# Fitting a helical minibinder to a TrmH family methyltransferase

The surface this binder covers is a patchwork of loops, short strands and helix ends, with acidic and polar side chains set among hydrophobic ones. It belongs to a putative TrmH family tRNA/rRNA methyltransferase from Eubacteriales, and an 82-residue minibinder meets it with two helices. All structures and binding changes here are computed, with nothing measured at the bench.

Target sequence, possibly one domain of the protein: MVLTQISETGKHQGVIAYMAAYAYARVEDMLALAKEKGEDPFLILLDNIEDPHNLGAIIRTANLAGAHGVIIPKRRAVGLTATVAKTSAGALYYTPVAKVTNLVRTMEELKKEGLWFVCADMEGQEMYSLNLTGPIGLVIGSEGEGVGRLVKEKCDLIAGIPMKGQIDSLNASVAAGVLAYEVVRQKSCVKK

Starting binder: QSLRSVRRQIRATASNIESIAARMAEVMKELKKAKKKGKGSKKGKKKIRLYLRQLMWLMYFLIRQLIELARLQREARRLASQ

Every mutation is in the binder. Each mutant is built on the best design so far and compared with it.

## Helix 1 and the target's Gly124–Glu126 loop

Are Q9M and L50I together likely to make the binder stickier? No, it is likely far less sticky. In the starting design, Gln9 hydrogen-bonds to the backbone of the target's Gly124 and Glu126, while Leu50 on helix 2 rests against the target's Glu113. The mutant has no reliable bound structure. Methionine cannot reproduce glutamine's hydrogen bonds, a plausible cause, though L50I may contribute.

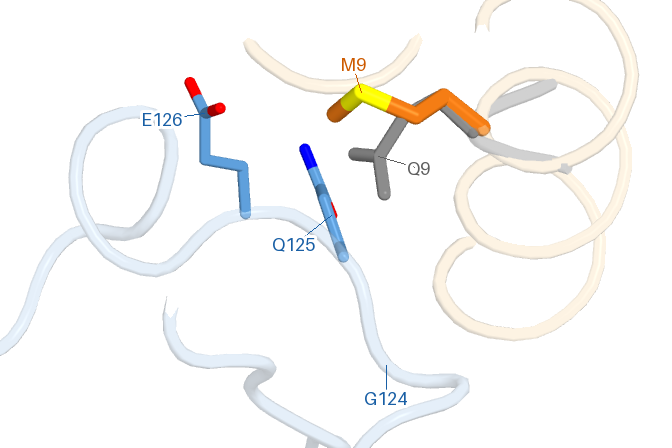
Q9M laid onto the earlier design's pose near Gly124, Gln125 and Glu126, with the old side chain gray, the new one orange and target residues blue. Only one of the repeated predictions is pictured each time, with dashes for its possible hydrogen bonds; the description keeps to bonds found in a majority of the models.

Where does the A12V mutant stand relative to the best design so far? Far behind in predicted binding. Ala12 lies against the target's Gly124 and Gln125, and with valine the model cannot place the binder with confidence. A branched side chain may be awkward to accommodate in this particular design, but there are no new contacts to confirm that.

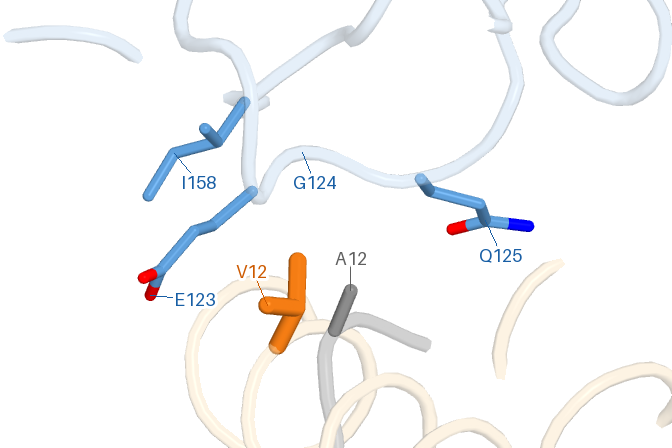
A12V beside the target's Glu123, Gly124, Gln125 and Ile158.

Does Q9K with R23D leave binding intact? No, the pair is predicted to impair it severely, and the bound arrangement becomes uncertain. Gln9 gives up its amide, and Arg23 gives up a salt bridge to the target's Asp156 and a hydrogen bond to its Leu115 backbone. Aspartate would also put like charges together near Asp156. Either mutation could be responsible.

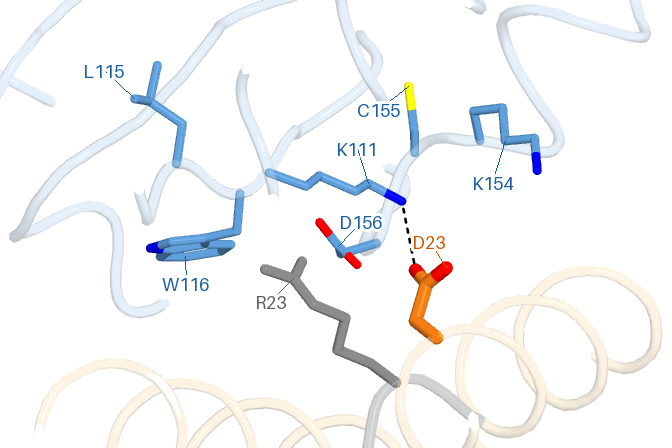
R23D near the target's Lys111, Leu115, Trp116 and Asp156.

What happens when the binder carries S15R? Binding probably improves, and this mutant becomes the best design so far. Neither serine nor arginine holds a steady contact with the target at this stage, so contacts do not explain the gain. Arginine favors helices more than serine does and might suit the acidic surface nearby.

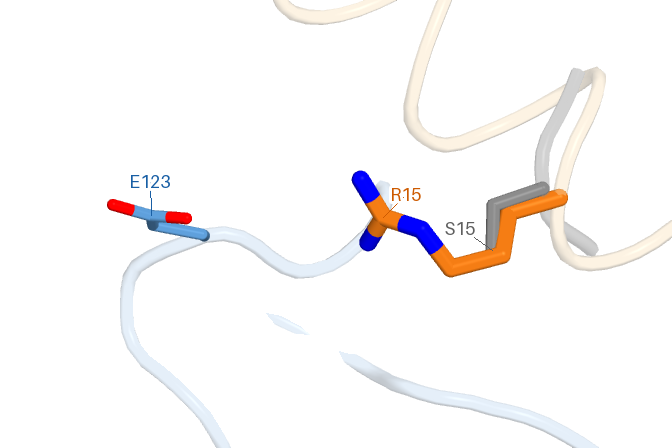
S15R with the target's Glu123.

How should the Q9R, N16L mutant rank against the best design so far? Far below it in predicted binding, with no dependable pose. Asn16 hydrogen-bonds to the target's Gln125 and the backbone of its Ile158, which leucine cannot do. Gln9 also loses its fit to the loop. Both amides look valuable, but their effects cannot be separated here.

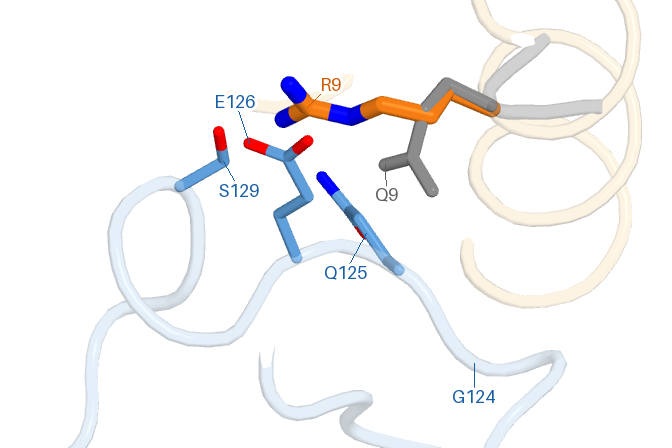
Q9R laid onto the earlier design's pose near the target's Gly124, Gln125, Glu126 and Ser129.

Would A12N make a stronger or weaker binder? Much weaker, by prediction. Once again, replacing the methyl group that faces the target's Gly124 and Gln125 leaves the binder's position unresolved. Asparagine is larger, polar and less comfortable in a helix, any of which could matter.

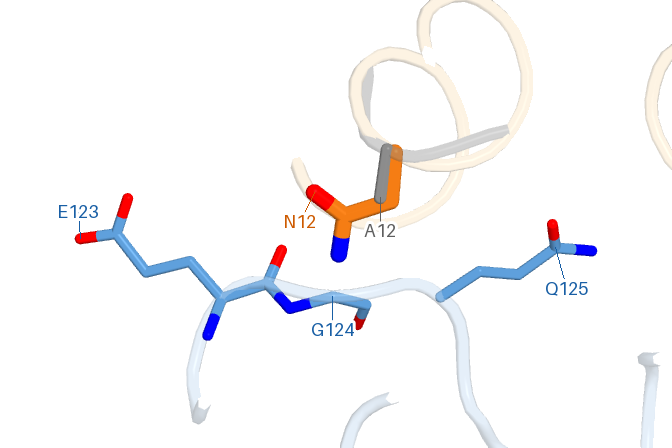
A12N laid onto the earlier design's pose beside the target's Glu123, Gly124 and Gln125.

## Helix 2 and the flanks of helix 1

Are Y60R and F61M likely to make the binder stickier? Yes, likely stickier, and both are carried forward. Tyr60 only grazes the target's Asn131, and Arg60 has no lasting contact. Phe61 sits against the target's Trp116 and Asn131, while Met61 keeps just Asn131. Flexible side chains may settle more easily than two aromatic rings, though the contacts show no obvious gain.

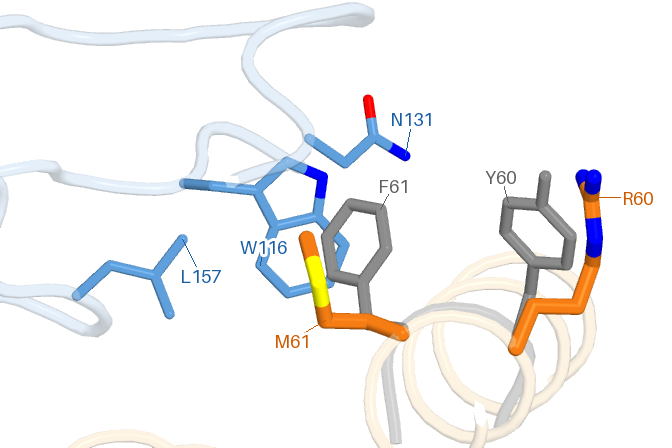
F61M and Y60R near the target's Trp116, Asn131 and Leu157.

Where does the R8S, S19N mutant stand? About level with the best design so far in predicted binding, so it is set aside. Arg8 by now hardly reaches the target's Glu123, so serine has little to lose. Asn19 stays against the target's Asp156 but lacks Ser19's hydrogen bonds to the backbone there and at Cys155. The binder's Arg15 also loses a contact it has picked up with the target's Ile158.

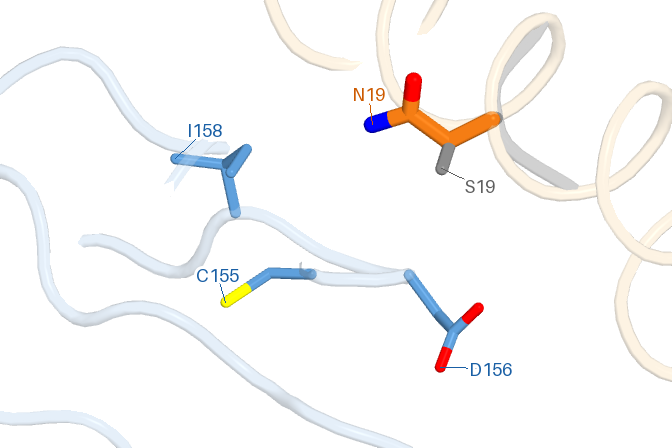
S19N beside the target's Cys155, Asp156 and Ile158.

Does Q65D leave binding intact? Yes, predicted binding is essentially untouched, and Gln65 stays. The shorter aspartate keeps the hydrogen bond to the target's Gln125 but drops the one to its Ser129 backbone. The binder's Thr13 and Glu68 lose hydrogen bonds to Gln125 and Ser129, respectively, suggesting that this polar network has some slack.

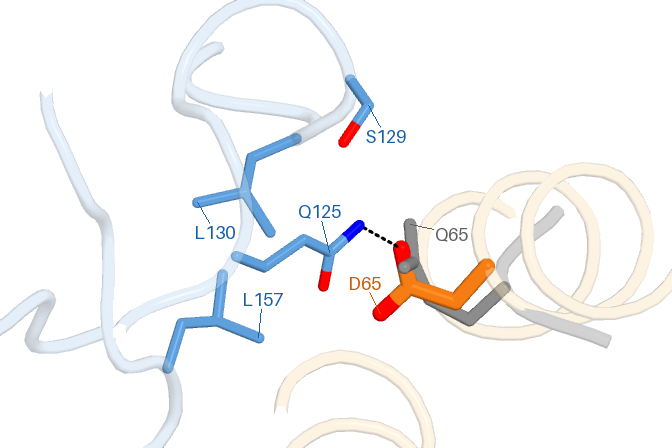
Q65D near the target's Gln125, Ser129, Leu130 and Leu157.

What happens when the binder carries R8Q and I20V? Binding probably improves, giving a new best design so far. Gln8 hydrogen-bonds to the backbone of the target's Glu123, a residue Arg8 only brushed. Val20 sits more loosely against the target's Leu157 than isoleucine did. Elsewhere in the binder, Trp57 gains contact with the target's Asn131 and Thr133, and Thr13 loses its hydrogen bond. The new backbone bond may help, but neither mutation is tested alone.

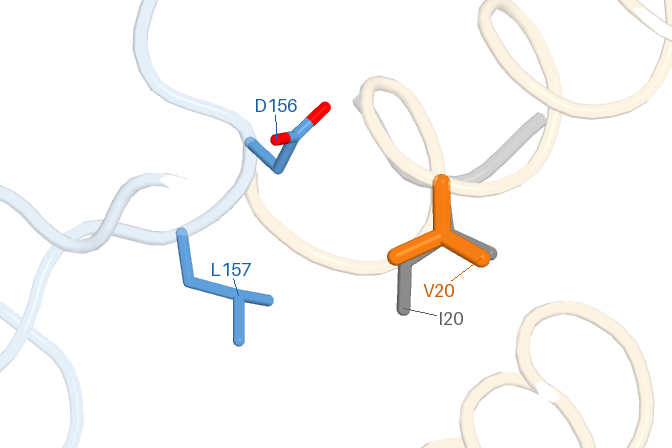
I20V beside the target's Asp156 and Leu157.

How should the W57T, L58G mutant rank? Far above the best design so far in predicted binding, and it takes over. Trp57 spreads across the target's Trp116, Asn131, Thr133 and Gly134, whereas Thr57 touches only Trp116. Gly58 gives up most of leucine's contact with that same ring.

Meanwhile, on helix 1, Val20 now nestles against the target's Trp116 and Leu157, and Arg15 hydrogen-bonds to its Asp156 backbone. Removing bulk from one helix may let the other seat better, with the credit going to the pair.

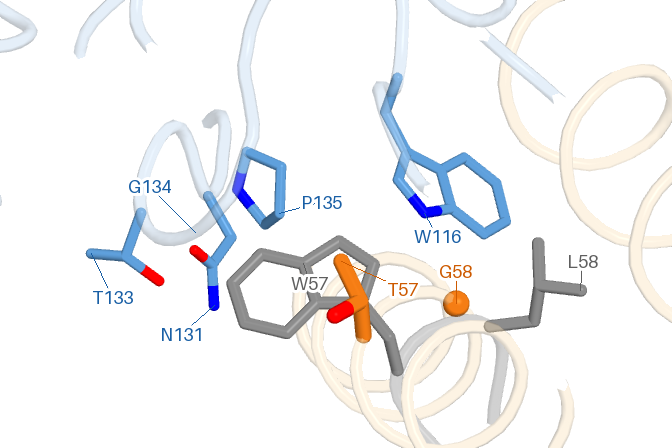
W57T and L58G near the target's Trp116, Asn131, Thr133 and Gly134.

## The middle of helix 1

Would A12V with K42A make a stronger or weaker binder? Neither: predicted binding is comparable, and the pair is not kept. Val12 retains alanine's contacts with the target's Gly124 and Gln125 and adds Ile158. Position 42 has no steady contact with either side chain. Since valine was so costly earlier, its effect appears to depend on the rest of the binder, which may now be seated securely enough to accept it.

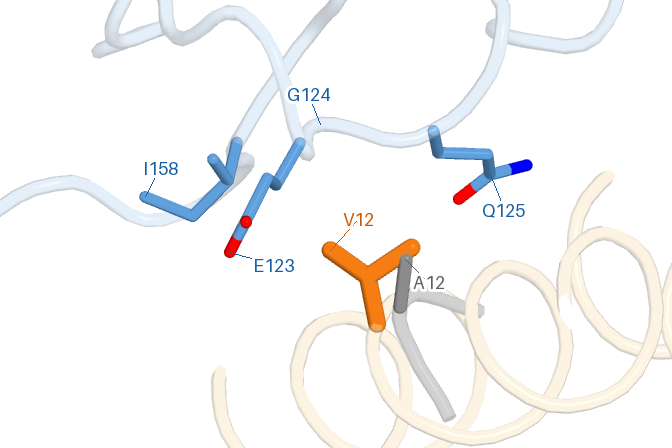
A12V beside the target's Glu123, Gly124, Gln125 and Ile158.

Are N16Y and R64N likely to make the binder stickier? No, likely far less sticky. Tyr16 leans on the target's Gln125 and Ile158 without asparagine's hydrogen bonds to them. At position 64, a backbone hydrogen bond shifts from the target's Tyr128 to its Ser129. The binder's Gln8 and Gln9 also lose their bonds to the loop backbone, as though the ring were prying helix 1 away, although R64N may share the blame.

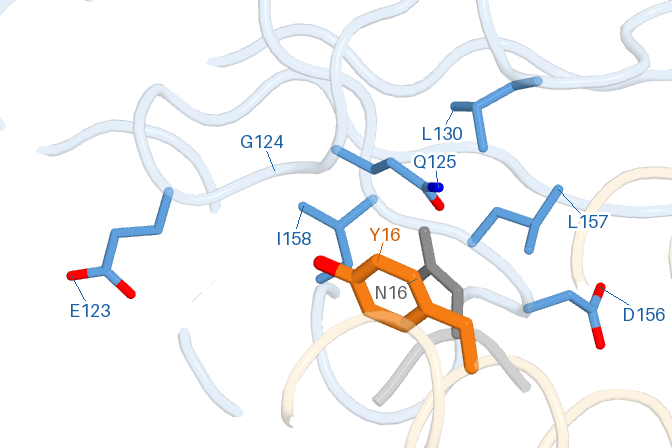
N16Y among the target's Gly124, Gln125, Leu157 and Ile158.

Where does the S19A mutant stand? Level with the best design so far in predicted binding, so serine remains. Alanine still touches the target's Asp156 but has no hydroxyl to bond with the backbone of Cys155 and Asp156. Those hydrogen bonds appear dispensable.

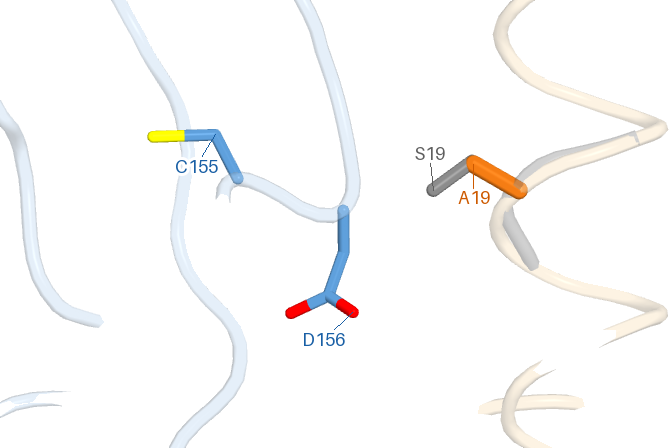
S19A beside the target's Cys155 and Asp156.

## Around the target's Trp116 and Asp156

Does R23H with T57V leave binding intact? Yes, the prediction barely moves, and neither is adopted. His23 replaces arginine's salt bridge to the target's Asp156 with a hydrogen bond, and loses the backbone bonds to Lys111 and Leu115. Val57 meets the target's Trp116 as threonine does. Extra packing from the binder's Val20 and Met24, and a salt bridge from its Arg53 to the target's Asp40, may offset the losses.

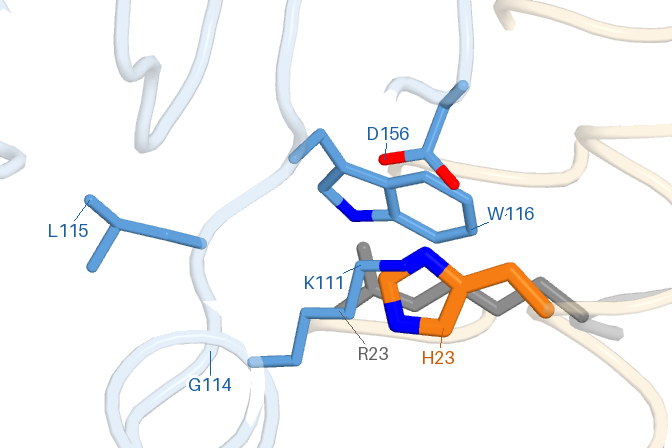
R23H near the target's Lys111, Leu115, Trp116 and Asp156.

What happens when the binder carries T57M? Binding probably stays level, and threonine is retained. Methionine reaches beyond the target's Trp116 to Thr133 and Gly134, but the binder's Val20 slips off the target's Leu157. Covering more surface here may simply trade one contact for another.

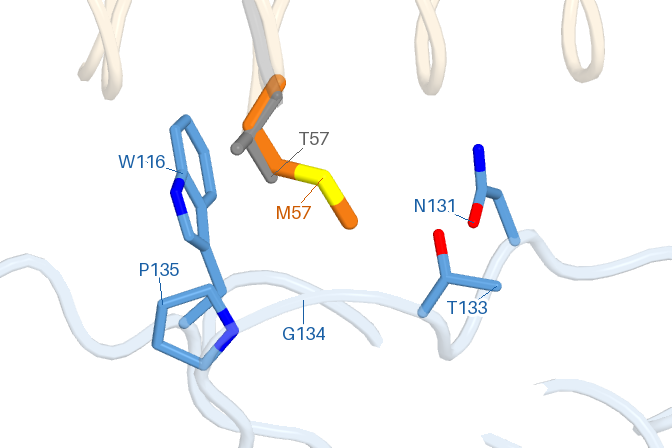
T57M near the target's Trp116, Thr133 and Gly134.

How should the R15F, L50A mutant rank? Level with the best design so far in predicted binding, which leaves that design in place. Phe15 keeps the contact with the target's Ile158 but loses arginine's backbone hydrogen bonds to Cys155 and Asp156. Ala50 no longer reaches the target's Glu113. Neither lost interaction seems essential in this design.

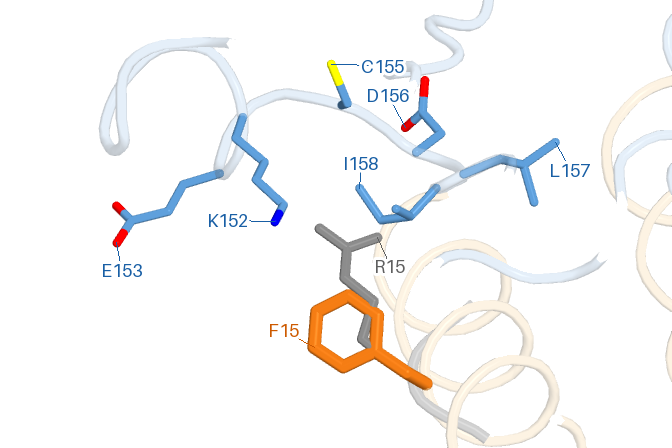
R15F near the target's Cys155, Asp156 and Ile158.

Would S19D with E68L make a stronger or weaker binder? Weaker, by prediction. Asp19 loses serine's hydrogen bonds and scarcely touches the target's Cys155 and Asp156, while Leu68 has little of glutamate's contact with the target's Ser129. The binder's Arg15 loses its bond to Asp156 and sits near the like-charged Lys152 of the target. Since mutants with Ala19 or Asn19 hold level, repulsion from Asp156 is a likelier cause than serine's missing bonds, though E68L may also matter.

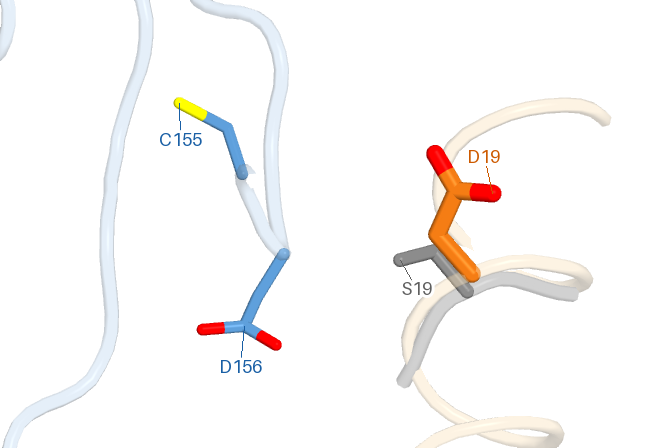
S19D beside the target's Cys155 and Asp156.

## The whole interface

The best design overall carries R8Q, S15R, I20V, W57T, L58G, Y60R and F61M. Its interface is modelled with confidence, and its predicted binding is far better than the starting design's.

Final binder: QSLRSVRQQIRATARNIESVAARMAEVMKELKKAKKKGKGSKKGKKKIRLYLRQLMTGMRMLIRQLIELARLQREARRLASQ

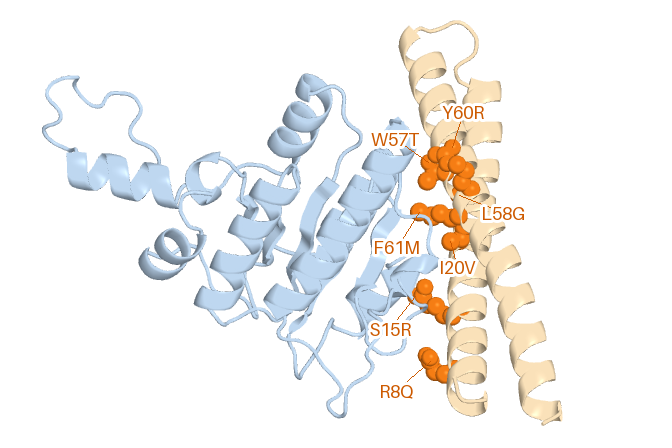
The final complex, with the target pale blue, the binder pale orange and side chains that differ from the start as orange spheres.

The predictions favor a helix 1 that hydrogen-bonds to the target's exposed backbone. The binder's Gln8 and Gln9 engage the loop from Glu123 to Glu126, and its Asn16 links the target's Gln125 and Ile158. Keep the amides at 9 and 16: every mutant replacing one fares far worse, though always alongside a second mutation. Alanine is the safest choice at 12, with valine tolerated only in a later design.

Around the target's Trp116 and Leu157, the predictions favor modest or flexible side chains, namely Val20, Thr57, Gly58 and Met61, over the bulkier starting set. Valine or methionine can also serve at 57, and the binder's Arg64, Gln65 and Glu68 provide a polar edge along the target's Gln125 to Leu130.

Facing the target's Asp156, they favor a small neutral residue at 19 and a hydrogen-bond donor such as arginine or histidine at 23, with Arg15 a useful but replaceable neighbor. Avoid acidic side chains at 19 and 23, and large nonpolar or aromatic ones in place of the amides that appear to anchor helix 1.